# Side-chain recognition between a nanobody and a molybdopterin synthase sulfur carrier subunit

The target is the molybdopterin synthase sulfur carrier subunit from Rhodopirellula: MNEPRSIEVLLFAGASEAADGADRVIVQSHENTTASDLMKQLADQYAALAPLAQRSRLAIDQKYVSPSHVIQPGAEVALIPPVSGG

The starting binder is a nanobody (VHH): QLQLVESGGGLVQAGGSLRLSCTASGFSTLMGWFRQGPGKEREFVASIIWDDGRTYYADSVKGRFTISRDNAKNTLYLQMNSLKSEDTAVYYCAAITGNIIRSPRDESSYDYWGKGTRVTVSS

Structure prediction before any mutation:
Amino acid sequence: MNEPRSIEVLLFAGASEAADGADRVIVQSHENTTASDLMKQLADQYAALAPLAQRSRLAIDQKYVSPSHVIQPGAEVALIPPVSGG
Amino acid sequence: QLQLVESGGGLVQAGGSLRLSCTASGFSTLMGWFRQGPGKEREFVASIIWDDGRTYYADSVKGRFTISRDNAKNTLYLQMNSLKSEDTAVYYCAAITGNIIRSPRDESSYDYWGKGTRVTVSS
């Protein structure tokens, strides 16, 4: 059974705007949560972010990661919305 | 409907200590303390994420106040040391039950509120 763990997710640009200006959210999750698991939690459990989450990527410690990447304790997690080519 | 009941308020001399309690009727994911002093807006004091124990404090109370919880009693505590006259306020317990915590310091994040307990610090 996975131990409970909260994950802090930084929000930038459109993600922050969708979250009413919040620069982060804290997601109640578990050890062994993958990037895809976290994205699904955000989309399923935070309606304001759901449309954007489907088009966004997670960066962990400033690098994009595979969906299967396990998020480590203390990792810096950010939700990176798409940026239209200028 | 989650219900929150505060207790432990009272009259205390400056420099003294007081412990507030808040008993919850059910599970919550984030609990916190807010206060409203005379003629002031309600302000954040401290909060704790229930499962992992991560804490947040207002700068004005950091080092003097300690938030904690007793999972078995479903009770939130605020230990207030080195009390000052500016700590005089009605203290409110607040909580949410959702798994997404937007802003643990902002009162707009909290859905459930107690009726408050009065703390008066005399000089």

The site spans target strand residues S6, E8, R24 to Q28 and E76, loop residues P4, R5, D20 to D23, Y46 and G74, and the helical residue Q45. Numbering runs sequentially along each chain, without an antibody scheme, and residues belong to the binder unless assigned to the target.

All structures and outcomes here come from prediction, and none from experiment. Each variant is made from and compared with the reference, the highest-ranking design up to that point. The first reference is the starting nanobody, which cannot be placed reliably on the target.

(1) The variant changes T to H at position 29, N to T at position 99 and R to I at position 102. With the reference unplaced, no original residue has an assignable partner. Predicted binding is weaker. The variant's placement is also uncertain, so contacts offer no explanation.

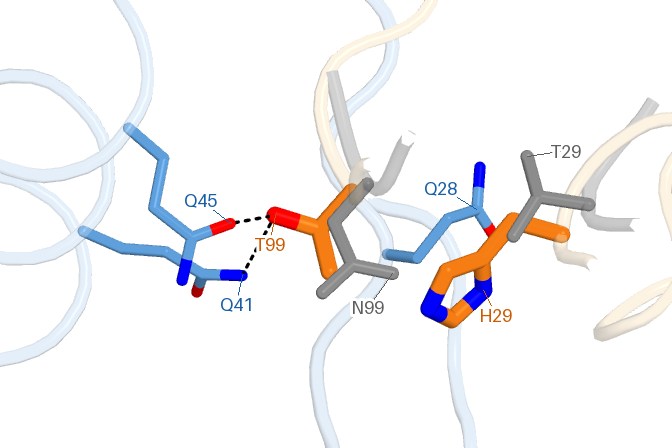
T to H at position 29 and N to T at position 99, old side chains gray and new ones orange, with target Q28, Q41 and Q45 in blue. These views use one predicted model apiece and draw its polar contacts as dashes; the description keeps to bonds found in a majority of the models.

(2) A single mutation takes N to P at position 99. The variant ranks lower and remains unplaced. Proline restricts the backbone and removes its amide hydrogen, but whether that matters here is unknown.

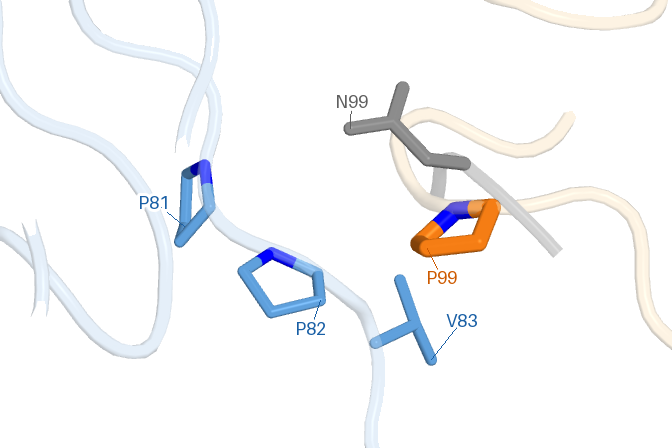
N to P at position 99, with target P81, P82 and V83 and the reference overlaid on the variant's pose.

(3) Two aromatic rings enter, through D to Y at position 51 and N to Y at position 99. Together they are predicted to impair binding. Neither has a dependable target partner.

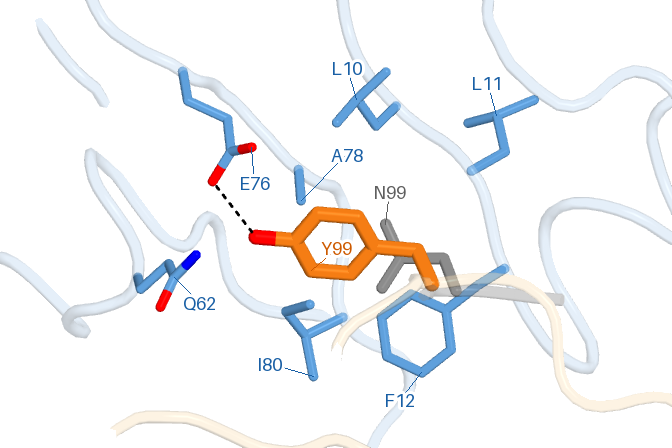
N to Y at position 99, overlaid on the variant's pose, with target residues including F12, E76 and I80.

(4) Changing I to V at position 101 shortens a branched side chain by one carbon. Predicted binding is reduced, with no settled geometry to suggest why.

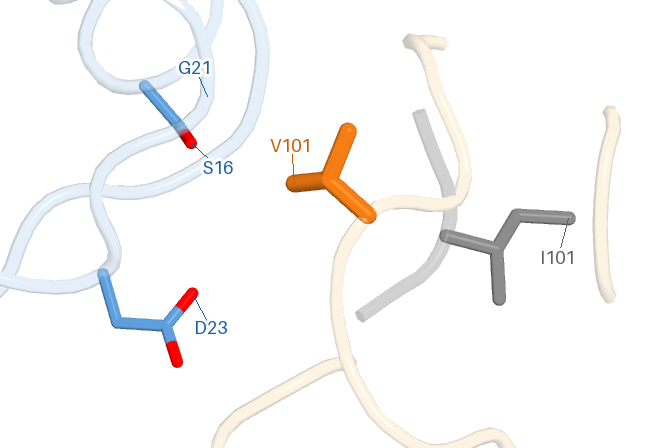
I to V at position 101, overlaid on the variant's pose, with target S16, G21 and D23.

(5) Here I to V at position 101 is paired with S to N at position 103. This is expected to be a weaker binder than the reference, and its orientation stays unresolved.

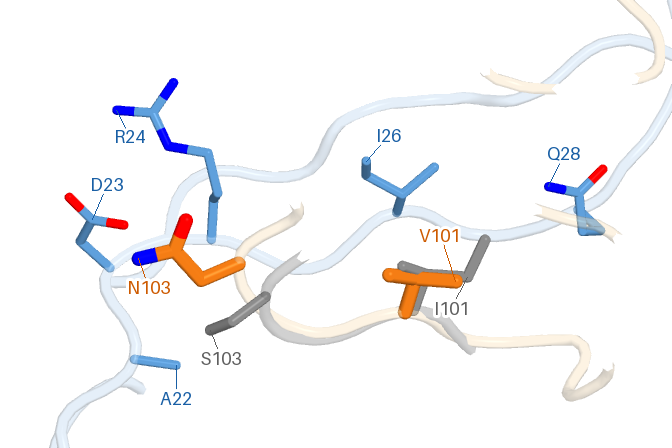
I to V at position 101 and S to N at position 103, with target A22, R24 and I26 among the residues drawn.

(6) The mutations are I to V at position 49, D to I at position 52 and D to R at position 106. Predicted binding is essentially unchanged. Contacts can now be assigned: V49 rests against target I26 and I52 against target S6, while R106 has no consistent partner. The starting design remains the reference.

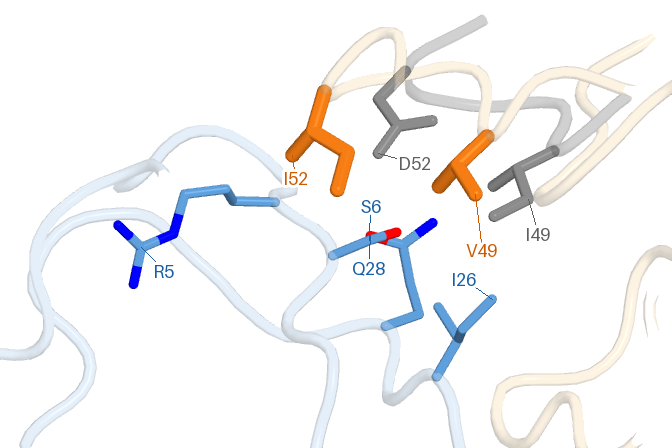
I to V at position 49 and D to I at position 52, with target R5, S6, I26 and Q28.

(7) In the third hypervariable loop, I to F at position 100 adds bulk and R to M at position 102 removes a charge. The variant ranks lower. Its placement is too doubtful to interpret.

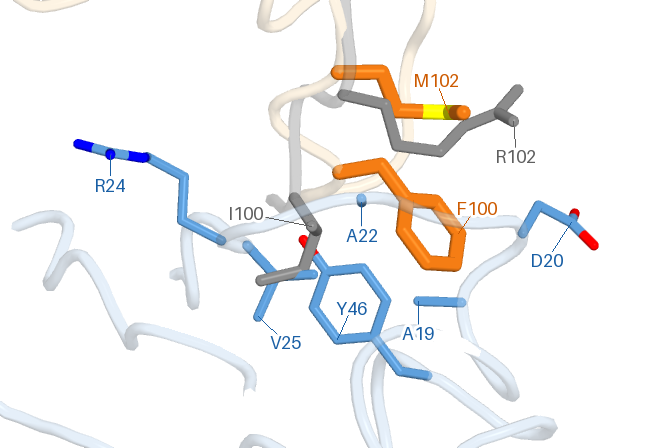
I to F at position 100 and R to M at position 102, overlaid on the variant's pose, with target residues including D20, V25 and Y46.

(8) This variant combines D to L at position 52 with N to Q at position 99. Predicted binding is weaker, again without trustworthy contacts to account for it.

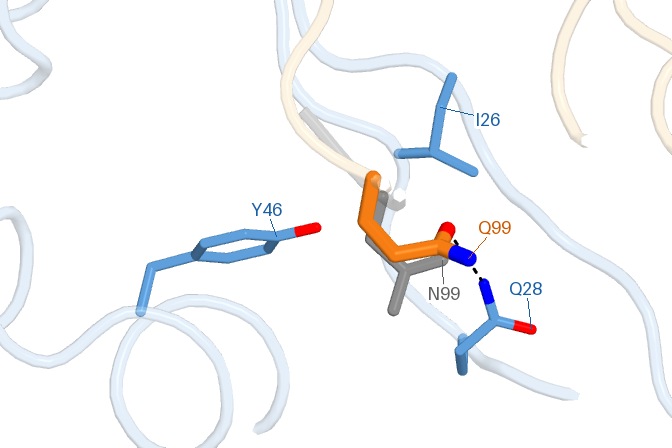
N to Q at position 99, overlaid on the variant's pose, with target I26, Q28 and Y46.

(9) Three loop residues change: I to L at position 100, S to N at position 103 and P to Y at position 104. Predicted binding is much stronger, and the variant becomes the reference. L100 lies against target Q45 and Y46, N103 against target A22, and Y104 against target R24. Leucine may fit the aromatic surface better, and replacing proline may free the backbone while supplying a ring to cover the arginine. This comparison cannot divide the credit.

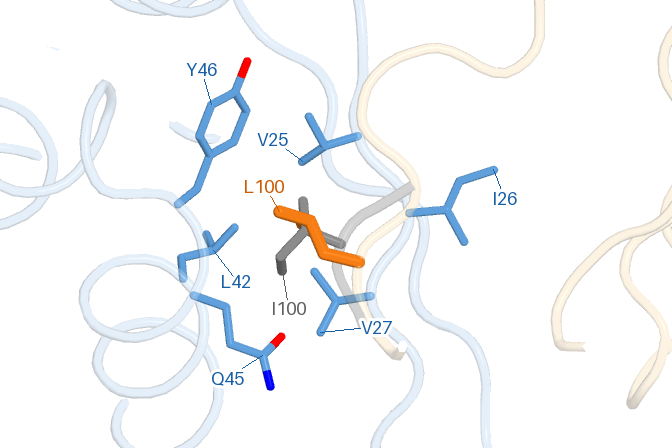
I to L at position 100, with target V25, I26, V27, L42, Q45 and Y46.

(10) The mutations L to E at position 100 and N to T at position 103 replace the partner of target Q45 and Y46 and the partner of target A22, respectively. The variant ranks far lower and loses its defined placement. A carboxylate may be costly where leucine was sheltered, although the threonine could also contribute.

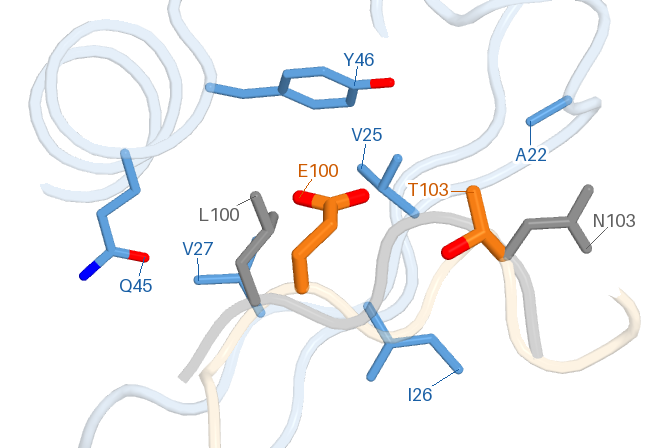
L to E at position 100 and N to T at position 103, laid onto the reference pose, with target residues including A22, Q45 and Y46.

(11) Now I to V at position 101 accompanies Y to G at position 104. I101 touches target I26 and shares a backbone hydrogen bond with it, while Y104 meets target R24. Predicted binding is greatly reduced, and the orientation becomes uncertain. Losing the ring and loosening the loop are plausible causes, though neither mutation is isolated.

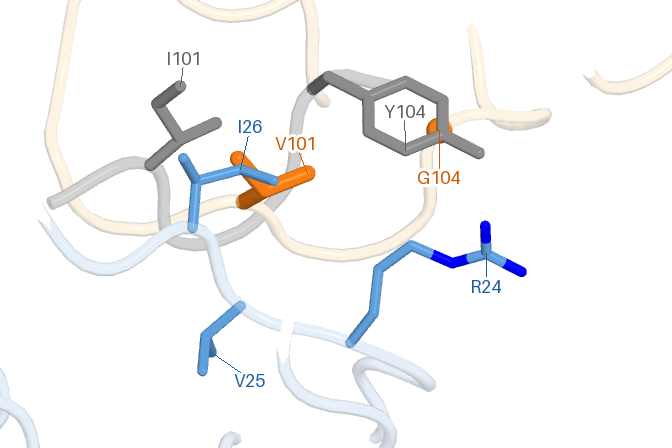
I to V at position 101 and Y to G at position 104, with target R24, V25 and I26.

(12) The variant takes F to Q at position 27, which only grazes target Q28, and Y to E at position 104, beside target R24. It is expected to be a weaker binder. Q27 has no lasting contact, and E104 forms a salt bridge with target R24 but approaches the negative target D23. L100 gains contact with target V25, whereas Y56 loses target E8 and N103 loses target A22. Repulsion and lost packing may outweigh the new ion pair.

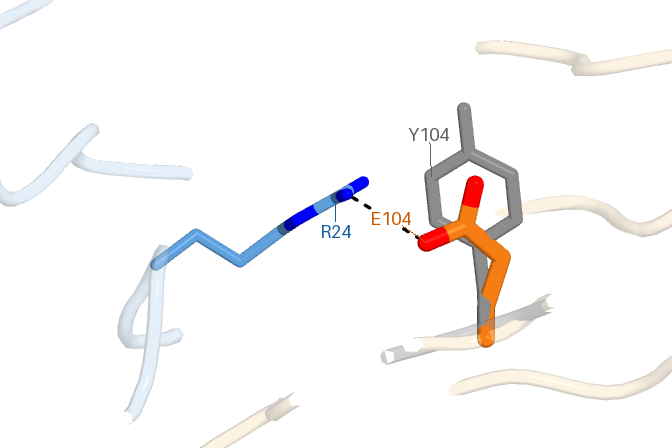
Y to E at position 104, overlaid on the variant's pose, with target R24.

(13) Changing Y to F at position 104 removes just the hydroxyl from the ring that meets target R24. Predicted binding is much weaker, and the binder can no longer be placed with confidence. A ring alone appears insufficient. A polar tip may matter near the arginine, which would fit the milder loss with glutamate, but no hydrogen bond from the hydroxyl is identified.

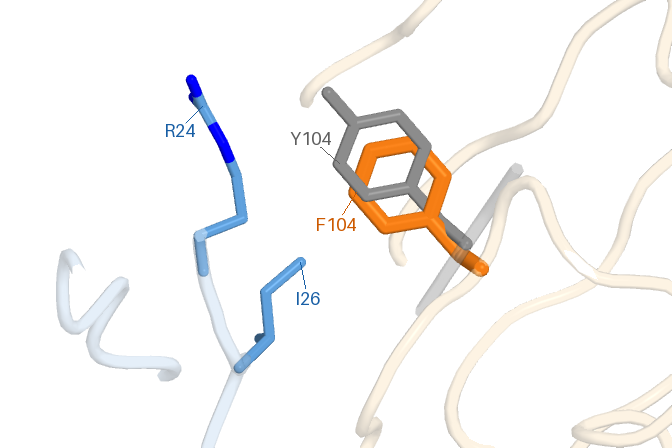
Y to F at position 104, with target R24 and I26.

(14) The mutation T to L at position 29 enlarges a residue touching target Q28. It is predicted to impair binding severely, leaving no reliable pose. A small polar side chain may suit this glutamine better than a bulky hydrocarbon does.

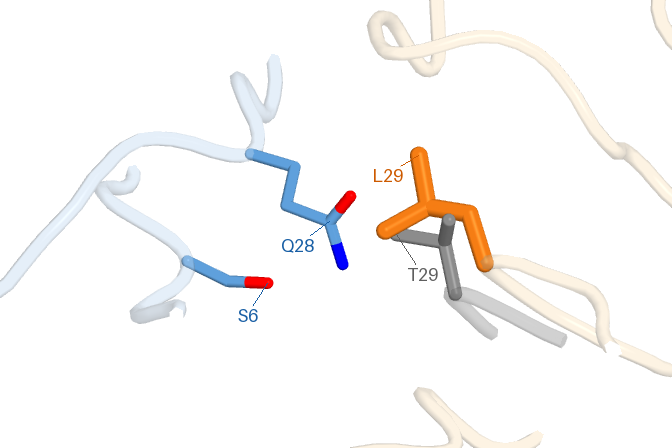
T to L at position 29, with target S6 and Q28.

(15) Exchanging I to L at position 49 moves the branch point of a side chain that contacts target S6 and I26. Predicted binding is improved, and this variant becomes the reference. L49 keeps both partners, while Y56 stops packing against target E8. A better fit of shape is possible, but the contacts alone do not explain the gain.

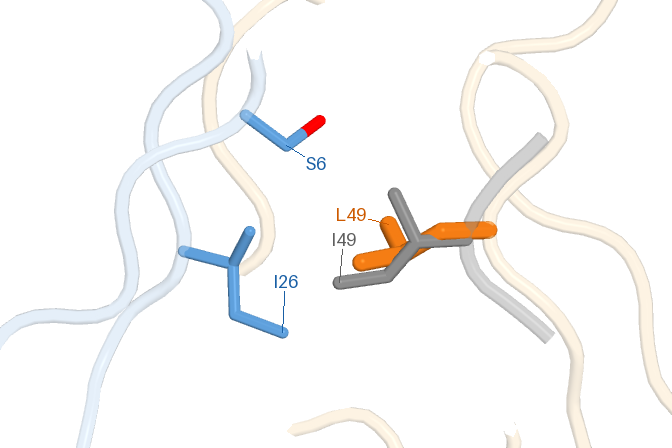
I to L at position 49, with target S6 and I26.

(16) On this background, I to V at position 101 trims the side chain lying against target I26. Predicted binding is about the same, and the reference is retained. V101 preserves the packing and the backbone hydrogen bond, although Y104 loses a contact with target I26. Since that bond uses main-chain atoms, either residue may serve in this pose, even though valine ranks lower in the unplaced starting design.

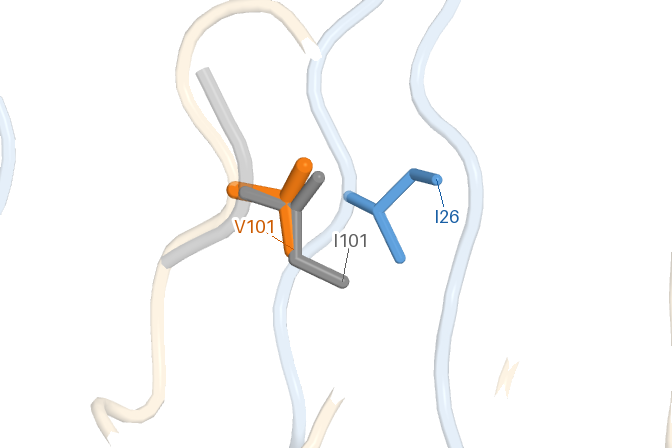
I to V at position 101, with target I26.

(17) Two aspartates without persistent target contacts are replaced: D to I at position 52 and D to R at position 106. The variant ranks far higher and becomes the reference. The pose shifts, with I52 against target G74 and R106 forming both a salt bridge with target D20 and a hydrogen bond to its backbone. R54 moves its hydrogen bond from the backbone of target S6 to that of target G74, and Y104 leaves target I26. Engaging two idle positions probably explains the gain, though their shares are unknown. The same pair brings no gain in variant 6, so its value seems to depend on the surrounding sequence.

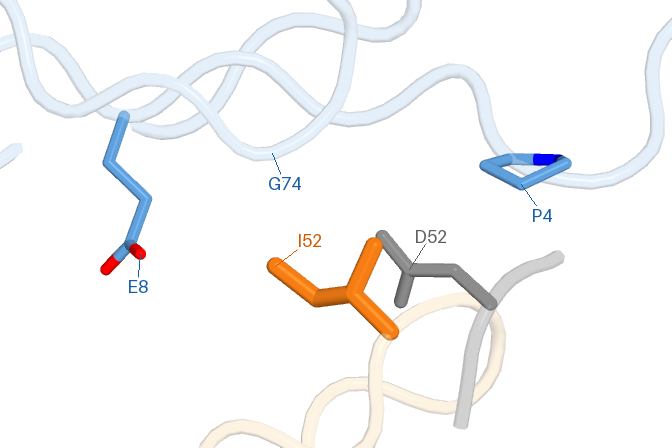
D to I at position 52, with target P4, E8 and G74.

The best design overall is variant 17, which carries L49, I52, L100, N103, Y104 and R106. Its interface is confidently modelled, and it is expected to be a much stronger binder than the starting nanobody.

Its sequence is: QLQLVESGGGLVQAGGSLRLSCTASGFSTLMGWFRQGPGKEREFVASILWDIGRTYYADSVKGRFTISRDNAKNTLYLQMNSLKSEDTAVYYCAAITGNLIRNYRRESSYDYWGKGTRVTVSS

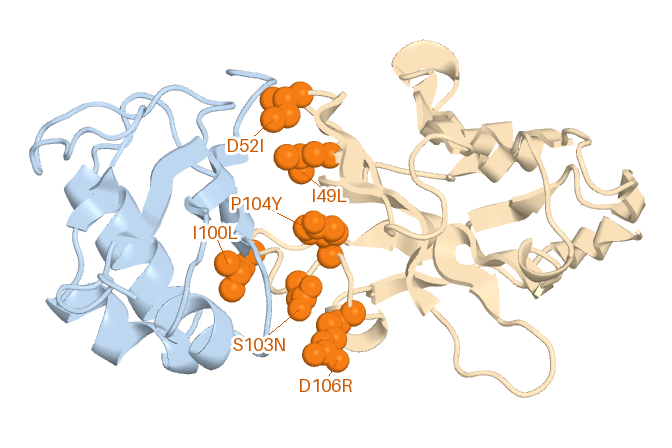
The whole final complex, with the target pale blue, the binder pale orange and side chains that differ from the start as orange spheres.

The predictions favor a binder loop that pairs with the target strand, N99 and I101 making backbone hydrogen bonds with target Q28 and I26, respectively. Once the loop is seated, position 101 accepts isoleucine or valine. Around this pairing they favor leucine at 100 against target Q45 and Y46, R102 against target Y46, asparagine at 103 beside target A22, tyrosine with its hydroxyl at 104 against target R24, and a positive charge at 106 for target D20.

Outside that loop, the favored design keeps a small polar T29 by target Q28, an aliphatic L49 over target S6, E8 and I26, and a nonpolar I52 at target G74. D51 hydrogen bonds with target R5 and S6, while R54 and Y56 meet target E8 through a salt bridge and a hydrogen bond.

Single mutations argue against leucine at 29, phenylalanine at 104 and, in the starting design, proline at 99. Combined mutations argue less directly against other replacements of N99, glutamate at 100, and glycine or glutamate at 104, where an acid paired with target R24 must also face target D23.